The target is a TIGR03618 family F420-dependent PPOX class oxidoreductase from Actinomarinicola tropica, or possibly one domain of it.

Target sequence: MARGSGSTARAAPSRWSRAGDGTAGGRWGLDPPPDDAAEVMPMTTAPESDHLAEVPEDLRPLLESDAVALVSTLGAGGEPQTTPLWFLWEDGQLRFSLVEGRQKLRNLRRDPRISVVVIDPSDPTWYVELRGRIGPLVEDPALELERKVAEKYRGAHVDVEPPGTVRWATHVVPHKVTGQRGH

Starting binder, a 93-residue miniprotein: MGFSVPIIPALFLTLIAKLPDGKAATKLANLVDAEFDNEDDVDPLDEEKAEKVLKSLERVIKDGNLTPEDQKELEEDLKNLKKDVKEVLKEQK

A model of the two together, with the target as the first chain:
């Protein structure tokens, strides 16, 4: 069975949106990347990934909480489809454990573009959106990512997956992050 | 909202995360994912699928070995969730 292409990391940063903070200092640590000069041979080592989009520091606690993600993927013909998902924020990445056979996984194999919104259930003015593509889909037969996700939301992991369940690990490679710290 | 959006399944996942029985919670989270992530999962909210999850949640909460405090909190959360499901189903008519 031919598999859809994996995500390609993009180095085309977009303007970032920041809601409502005109006061000092506390820029969310995610300024829009400066436009490249038209020069060749920029420093393309590890720092290039730092020029994509980063989640502002004051929004990171939301991603560490038990708030549920709303994940938008593209169906056949480009129709958006939004479904909820538990996720893990780890090592600066928003990670998912996806079950083989689900529609969101079929969508992402066809078109890796993704939008993820997390909204605080107690304060809907506190939210973050990551827009981008998924990284590579990596089979996770040991359920390493799923165990971490379960530990995040439940405080403990218990493996009761039906025999033959296949899970895939991936993450968002964002080109745009928007959001607002709530009250 | 006038459509069956992912709000109800997201509310299911939120309550499931609070369940103290990890095996039941894992099975329920997988059930929500299986029932609500397919070609038809956004419109309209399927009453039969929603009731299936609600009944399973109710059974887990009732039969759980819960402290009285946890039992009360989860039962209140389930009551609110049942109300939300009812409102969405009513609005879809």
């Amino acid at each position: 069975m031919a598999r859809g292409s994996g995500s390609t990391a993009r180095a085309a940063p977009s303007r970032w949106s920041r809601a409502g903070d005109g006061t000092a200092g506390g820029r969310w640590g995610l300024d829009p990347p400066p436009d490249d000069a038209a020069e060749v041979m920029p420093m393309t080592t590890a720092p290039e990934s730092d020029h994509l989009a980063e989640v502002p520091e004051d929004l990171r606690p939301l991603l560490e909480s038990d708030a549920v993600a709303l994940v938008s993927t593209l169906g056949a013909g480009g129709e958006p489809q939004t479904t909820p998902l538990w996720f893990l924020w780890e090592d600066g990445q928003l990670r998912f454990s996806l079950v083989e056979g689900r529609q969101k996984l079929r969508n992402l194999r066809r078109d890796p573009r993704i939008s993820v919104v997390v909204i605080d259930p107690s304060d809907p003015t506190w939210y973050v959106e990551l827009r981008g593509r998924i990284g590579p889909l990596v089979e996770d037969p040991a359920l390493e990512l799923e165990r971490k996700v379960a530990e995040k939301y439940r405080g403990a992991h218990v493996d009761v997956e039906p025999p033959g369940t296949v899970r895939w690990a991936t993450h968002v490679v964002p080109h745009k992050v928007t959001g607002q710290r709530g009250h | 909202m006038g459509f069956s959006v992912p709000i109800i399944p997201a509310l299911f996942l939120t309550l499931i995360a609070k369940l103290p029985d990890g095996k039941a919670a894992t099975k329920l989270a997988n059930l929500v994912d299986a029932e609500f992530d397919n070609e038809d999962d956004v419109d309209p909210l399927d009453e039969e699928k929603a009731e299936k999850v609600l009944k399973s949640l109710e059974r887990v909460i009732k039969d759980g070995n819960l402290t009285p405090e946890d039992q009360k909190e989860l039962e209140e959360d389930l009551k609110n969730l049942k109300k939300d499901v009812k409102e969405v189903l009513k609005e879809q008519k």

The site on the target includes a largely nonpolar patch (V68, P84, L85, W86), a positively charged stretch (R102 to R106), helix residues Y153 and R154, and a loop carrying V160, E161 and P162. The binder meets it with its first two helices and adjoining loops.

Nothing here is measured: every structure and every outcome is computed. All mutations are in the binder, and each design is built from and compared with the best so far, the working design.

## Design 1

We begin with A10P, L13V, A25E and N30Y. A10 touches target P84, L13 rests on target V68, P84 and W86, A25 lies against target R154, and N30 hydrogen-bonds to target E161 and R167. Is this variant predicted to bind more tightly than the starting binder?

Prediction: No, far less tightly. No reliable pose emerges. Proline may disturb the first helix, and valine may cover the nonpolar patch poorly, but the four mutations cannot be separated.

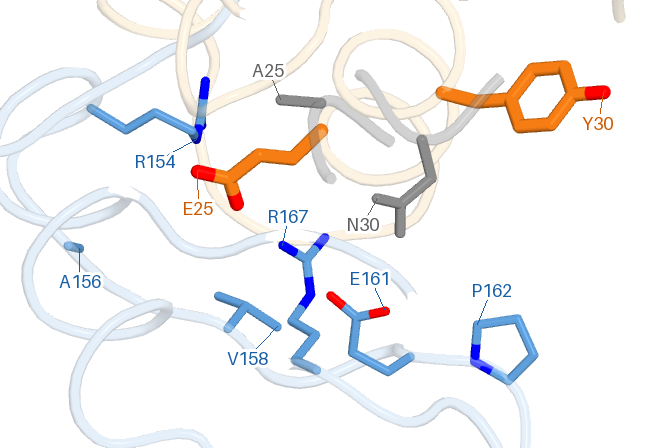
N30Y and A25E overlaid on the earlier pose near target R154, E161 and R167, with old side chains gray, new ones orange and target residues blue. These views use one predicted model apiece and draw its polar contacts as dashes; the description keeps to bonds found in a majority of the models.

## Design 2

Next come A10M, L19F, A25L and D33S. The alanines touch target P84 and R154, the L19 backbone hydrogen-bonds to target R154, and D33 forms salt bridges with target R102 and K104. Are these mutations expected to let the binder engage the target more strongly?

Prediction: No, much less strongly. The binder cannot be placed with confidence. Serine gives up the charge pairing, and the larger side chains may crowd the interface.

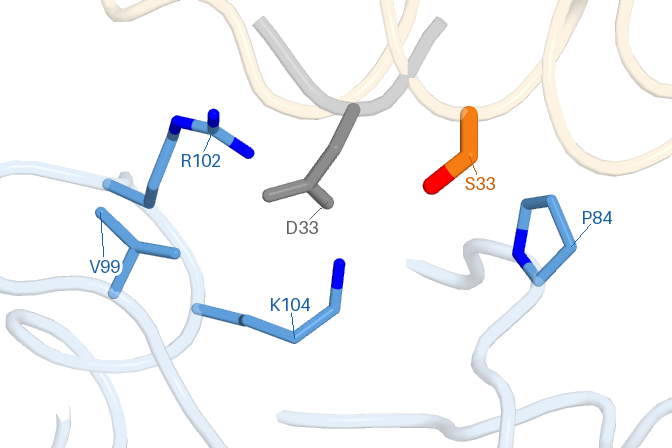
D33S with target P84, V99, R102 and K104.

## Design 3

Consider L19S with D37Q. L19 reaches target R154 through its backbone. Loop residue D37 lies against target T83 and R102 to K104, hydrogen-bonds to the target backbone and pairs with K104's charge. Would the modelled variant bind less well than the working design?

Prediction: Yes, far less well. Its position is unresolved. Neutral, longer glutamine plausibly fits this positive site poorly, though L19S may contribute.

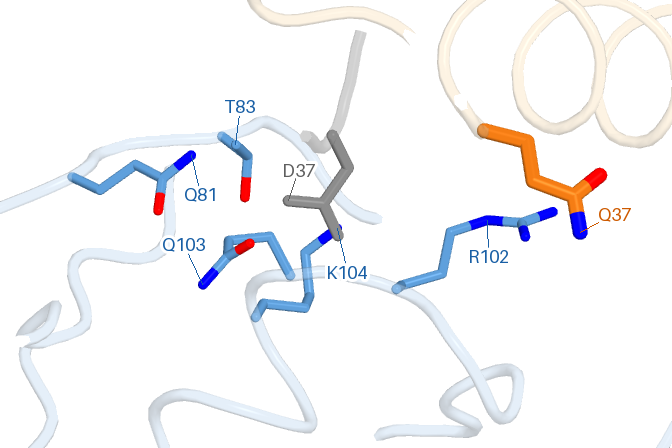
D37Q overlaid on the earlier pose near target R102, Q103 and K104.

## Design 4

Now take K23E, N30W and E39P. K23 touches target V160, N30 hydrogen-bonds to target E161 and R167, and E39 rests on target Q103. Does the computed variant bind more tightly than the working design?

Prediction: Yes, more tightly. The pose shifts: E23 still touches target V160, W30 lies against target E161 and P162, and P39 meets target Q81 and Q103. D37 loses its backbone-to-backbone hydrogen bond with target Q103. Tryptophan's broad ring may cover the target loop well enough to replace the hydrogen bonds, but the credit is shared. All three mutations carry forward.

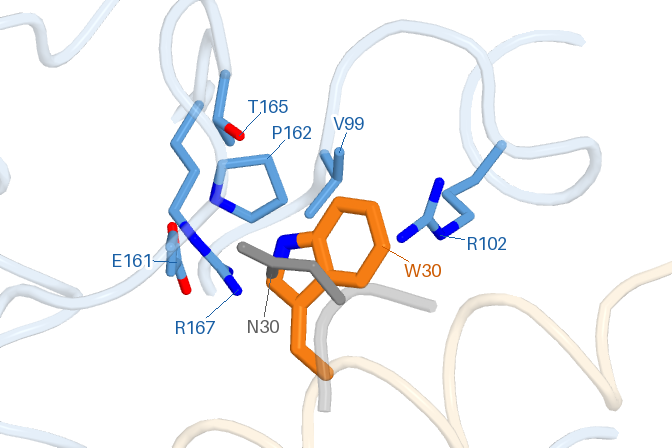
N30W with target R102, E161, P162 and R167.

## Design 5

Here we have P9I and D33Y. P9, in the first helix, touches target P84, while D33, in the second, pairs with target R102 and K104. Will this pair make the predicted engagement stronger?

Prediction: No, much weaker. There is no dependable pose to inspect. Tyrosine is bulky and uncharged, and isoleucine branches close to the backbone; either could upset the fit.

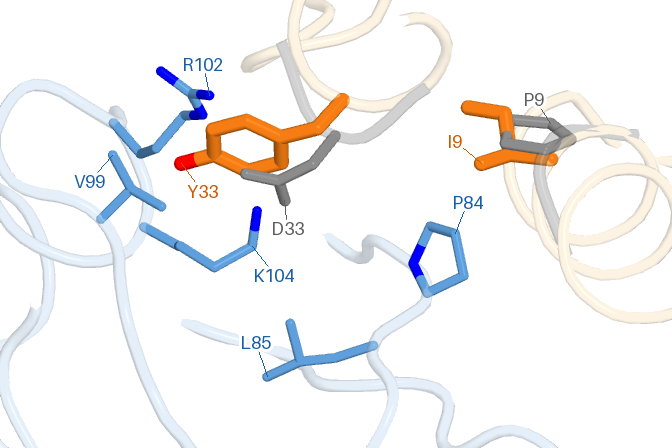
D33Y and P9I overlaid on the earlier pose near target P84, R102 and K104.

## Design 6

Turn to L13K and P39D. L13 sits on target V68, P84 and W86, and P39 on target Q81 and Q103. Would we expect this variant to bind less well than the working design?

Prediction: Yes, much less well. No convincing complex forms in the model. Burying lysine's charge against a nonpolar patch is a likely cost, and P39D also frees a loop that proline restrains.

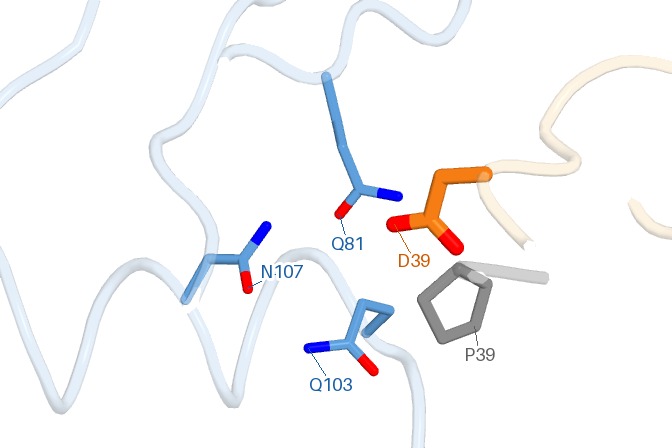
P39D overlaid on the earlier pose near target Q81, Q103 and N107.

## Design 7

The mutations are P9L and D70E. P9 touches target P84; the binder's D70, in its fourth helix, has no lasting target contact. Is the variant predicted to bind more tightly than the working design?

Prediction: Yes, more tightly. L9 rests on target P84, and E70 stays out of the interface. As the pose shifts, D37 trades a hydrogen bond to the target K104 backbone for one to target Q81, and A10 leaves target P84. Leucine suits helices and offers a larger nonpolar surface, a plausible explanation, although D70E could matter too. Both mutations are kept.

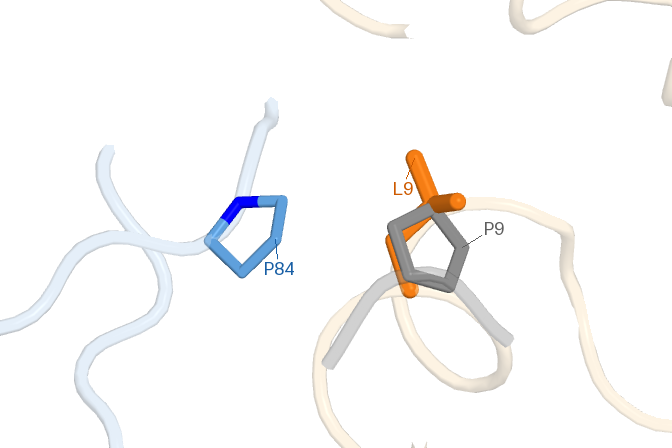
P9L beside target P84.

## Design 8

Try L9I, E23L, D33H and P39A. L9 touches target P84, E23 target V160 and P39 target Q81, while D33 pairs with target R102 and K104. Should these mutations strengthen the modelled engagement?

Prediction: No, they weaken it greatly. The binder finds no trustworthy placement. As in design 5, isoleucine at 9 accompanies a ring replacing the acid at 33, so their effects remain entangled.

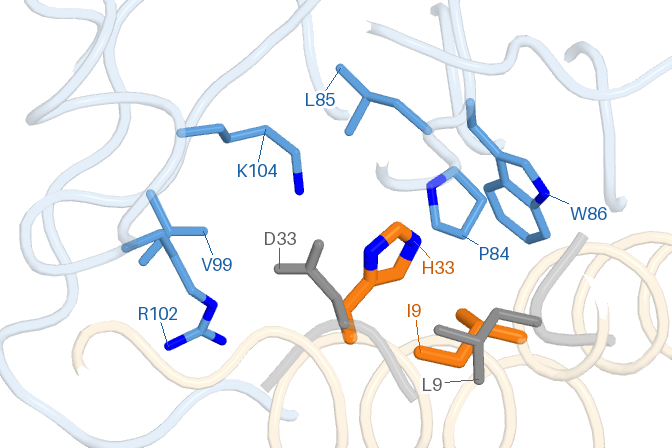
D33H and L9I with target P84, W86, R102 and K104.

## Design 9

Now consider T26K and D63E. T26, in the second helix, touches target V160; D63, in the third, makes no regular target contact. Would the computed variant bind less well than the working design?

Prediction: Yes, less well. K26 forms salt bridges with target E146 and E161 and touches V160, but also approaches the target's positive R154. E63 makes no lasting contact. The pose moves, and W30 loses a contact with target R102. Repulsion and the cost of taking lysine out of water may outweigh the new charge pairs.

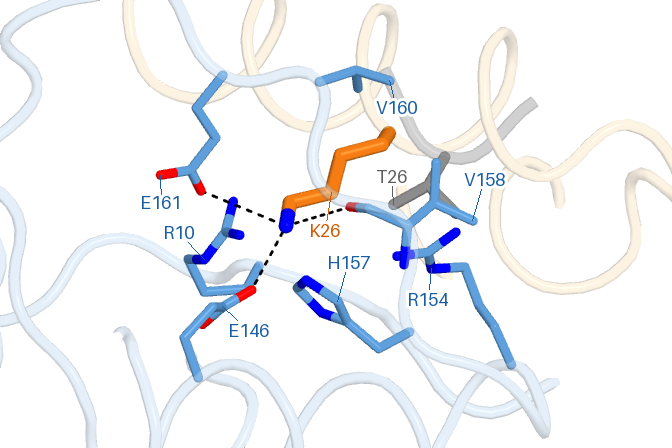
T26K with target E146, R154, V160 and E161.

## Design 10

Take L9G, E23N, D33G and N38D together. L9 touches target P84, E23 touches target V160, D33 pairs with target R102 and K104, and N38 grazes target Q81. Is predicted binding tighter than the working design's?

Prediction: No, less tight. In a shifted pose, G9 and G33 only brush target P84 and R102, N23 keeps target V160, and D38 has no stable contact. W30 and D37 gain hydrogen bonds involving backbone, while W30 and P39 lose packing. Glycine removes side-chain contacts and loosens helices, which probably explains the decline. Notice that a pose survives without D33.

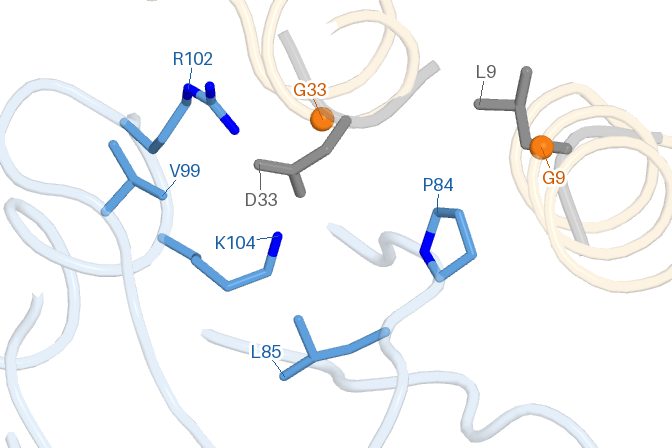
D33G and L9G with target P84, R102 and K104.

## Design 11

Next are D21P and D33E. Loop residue D21 skims target R154, and D33 makes its salt bridges to target R102 and K104. Will the modelled binder engage the target more strongly?

Prediction: No, far less strongly. P21 still skims target R154, and the P20 backbone gains a hydrogen bond to it. E33 keeps the charge but loses the salt bridges, only grazing target L85 and R102. D37 loses its hydrogen bond to target Q81 and its packing on Q103. One extra carbon may misplace the acid, though D21P could share the blame.

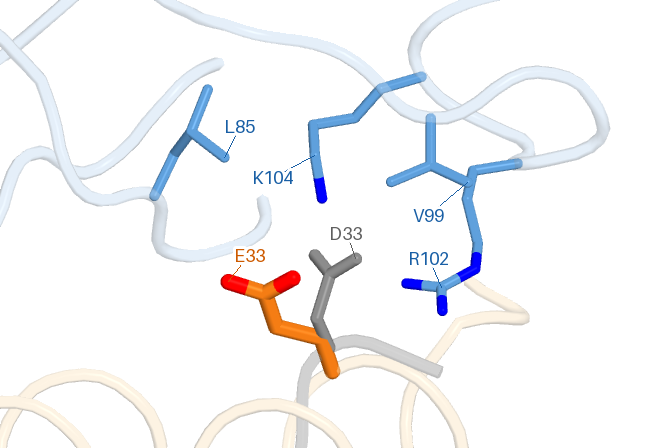
D33E with target L85, V99, R102 and K104.

## Design 12

Consider I16Y, A17R and P39N. I16 rests on target W86, A17 on target Y153 and P39 on target Q81. Is this variant expected to bind less well than the working design?

Prediction: Yes, far less well. The model offers no firm pose. Two larger neighbours may overfill the space by the target's aromatic rings, and arginine could repel target R154.

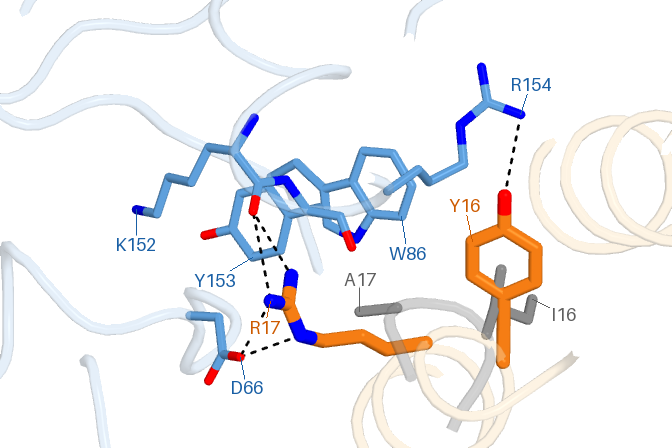
A17R and I16Y with target W86, K152, Y153 and R154.

## Design 13

Here the mutations are L9V, A29L and P39E. L9 touches target P84, A29 target W86 and P39 target Q81. Does the computed variant bind more tightly than the working design?

Prediction: No, much less tightly. V9 and L29 keep those partners, while E39 brushes target Q103 and R106. The pose shifts: D37 exchanges its bond to target Q81 for backbone bonds to Q103 and K104, and D33 loses its salt bridge to target K104. Leucine may wedge the second helix outward, but the contacts do not explain so large a loss.

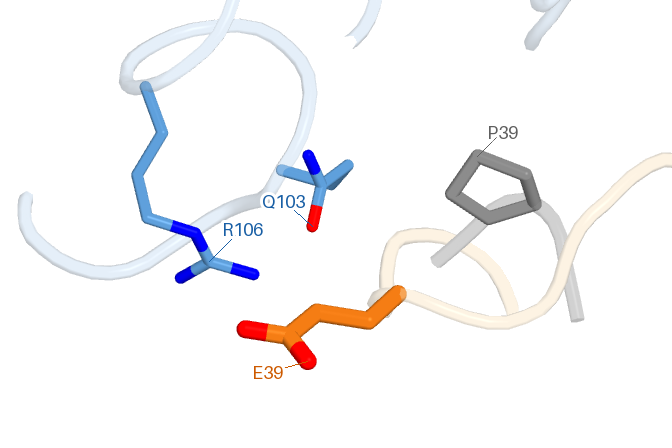
P39E near target Q103 and R106, with the old binder overlaid on the new pose.

## Design 14

Turn to I16T and D37G. I16 lies on target W86. D37 hydrogen-bonds to target Q81 and Q103, touches R102 and forms a salt bridge with K104. Is stronger engagement predicted with these mutations?

Prediction: No, much weaker engagement. The binder's placement is uncertain. Threonine offers the tryptophan less nonpolar surface, and glycine removes the loop's acidic anchor; both plausibly hurt.

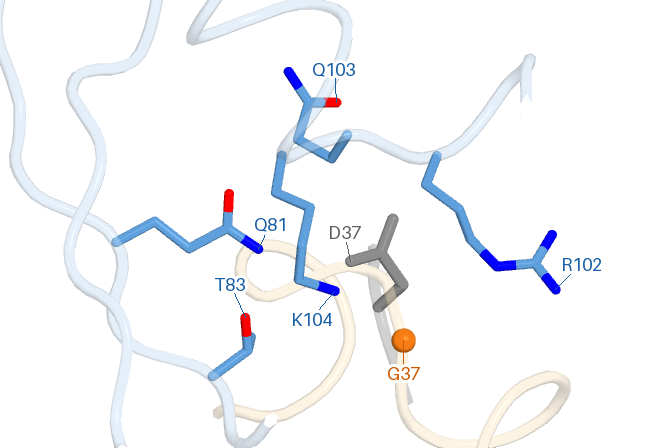
D37G overlaid on the earlier pose near target Q81, R102, Q103 and K104.

## Design 15

Now take F3P, L11A, N38S and D43G. N38 grazes target Q81, and the other three have no persistent target contact. Would the modelled variant bind less well than the working design?

Prediction: No, it would bind better. S38 brushes target Q103, and the others remain outside the interface. The pose shifts, taking D37 and P39 off target Q81. D37 regains its backbone-to-backbone bond with target Q103, and it packs against target K104 and hydrogen-bonds to its backbone. The benefit may be indirect, through a better-seated loop, with no single mutation identifiable as the cause. All four carry forward.

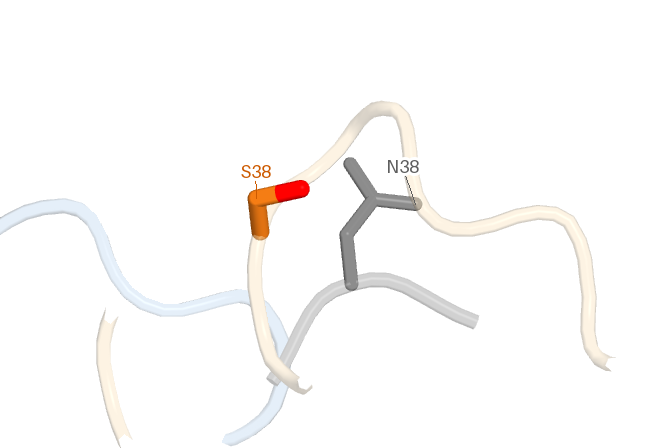
N38S, with the old binder overlaid on the new pose and no target residue near enough to draw.

## Design 16

Consider T26K with V42A. T26 now hydrogen-bonds to target R154 and touches V160; V42 has no regular target contact. Is the variant predicted to bind more tightly than the working design?

Prediction: No, less tightly. K26 pairs with target E146 and E161 but approaches positive R167, and A42 grazes target E79. D37 gains contact with target T83 and loses a hydrogen bond to the Q103 backbone. Both T26K designs place lysine near an arginine, suggesting that this mixed-charge site suits threonine better.

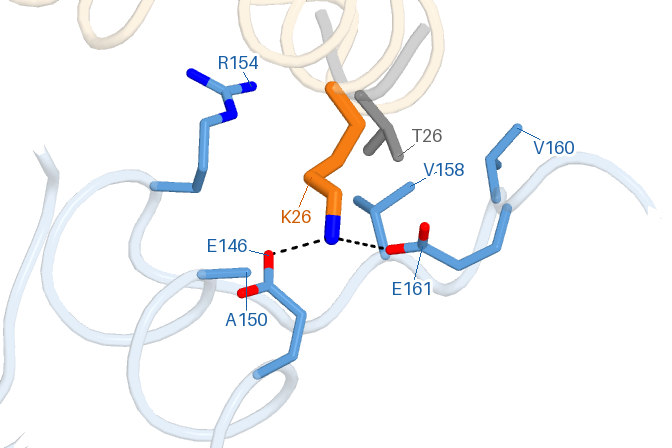
T26K with target E146, R154, V160 and E161.

## What the target wants

The best overall is design 15, with a confidently modelled interface and far better predicted binding than the start. It carries F3P, P9L, L11A, K23E, N30W, N38S, E39P, D43G and D70E.

Final binder: MGPSVPIILAAFLTLIAKLPDGEAATKLAWLVDAEFDSPDDVGPLDEEKAEKVLKSLERVIKDGNLTPEEQKELEEDLKNLKKDVKEVLKEQK

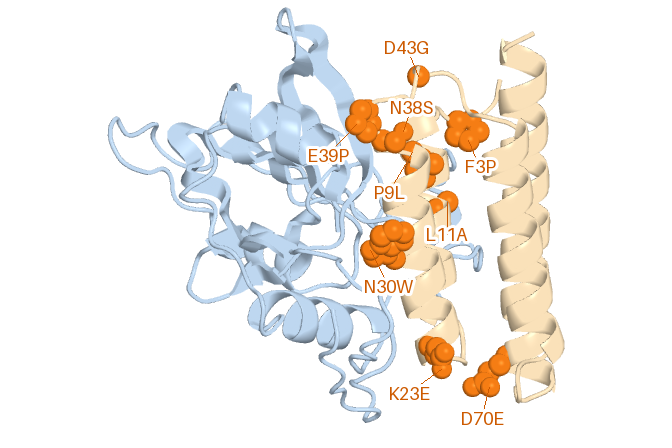
The final complex, with the target pale blue, the binder pale orange and side chains that differ from the start as orange spheres.

Since mutations always come in groups, the preferences at single positions are inferences. The predictions favor a nonpolar first helix: L9, L13 and I16 over the target's patch around P84 and W86, with small A10 and A17 against target V68 and Y153. On the second helix they favor small A29 against target W86, broad W30 over target E161 and P162, and neutral T26 between target R154 and V160, with E23 also touching V160.

Against the target's R102 and K104, the predictions favor short acidic side chains, D33 and D37, with D37 also bonding to the target backbone and P39 resting on target R106. Every design that replaces either aspartate fares worse, even with glutamate at 33. They also argue against burying charge at 13, enlarging the close-fitting alanines, putting isoleucine, valine or glycine at 9, and adding lysine at 26, where new salt bridges come with a like charge nearby.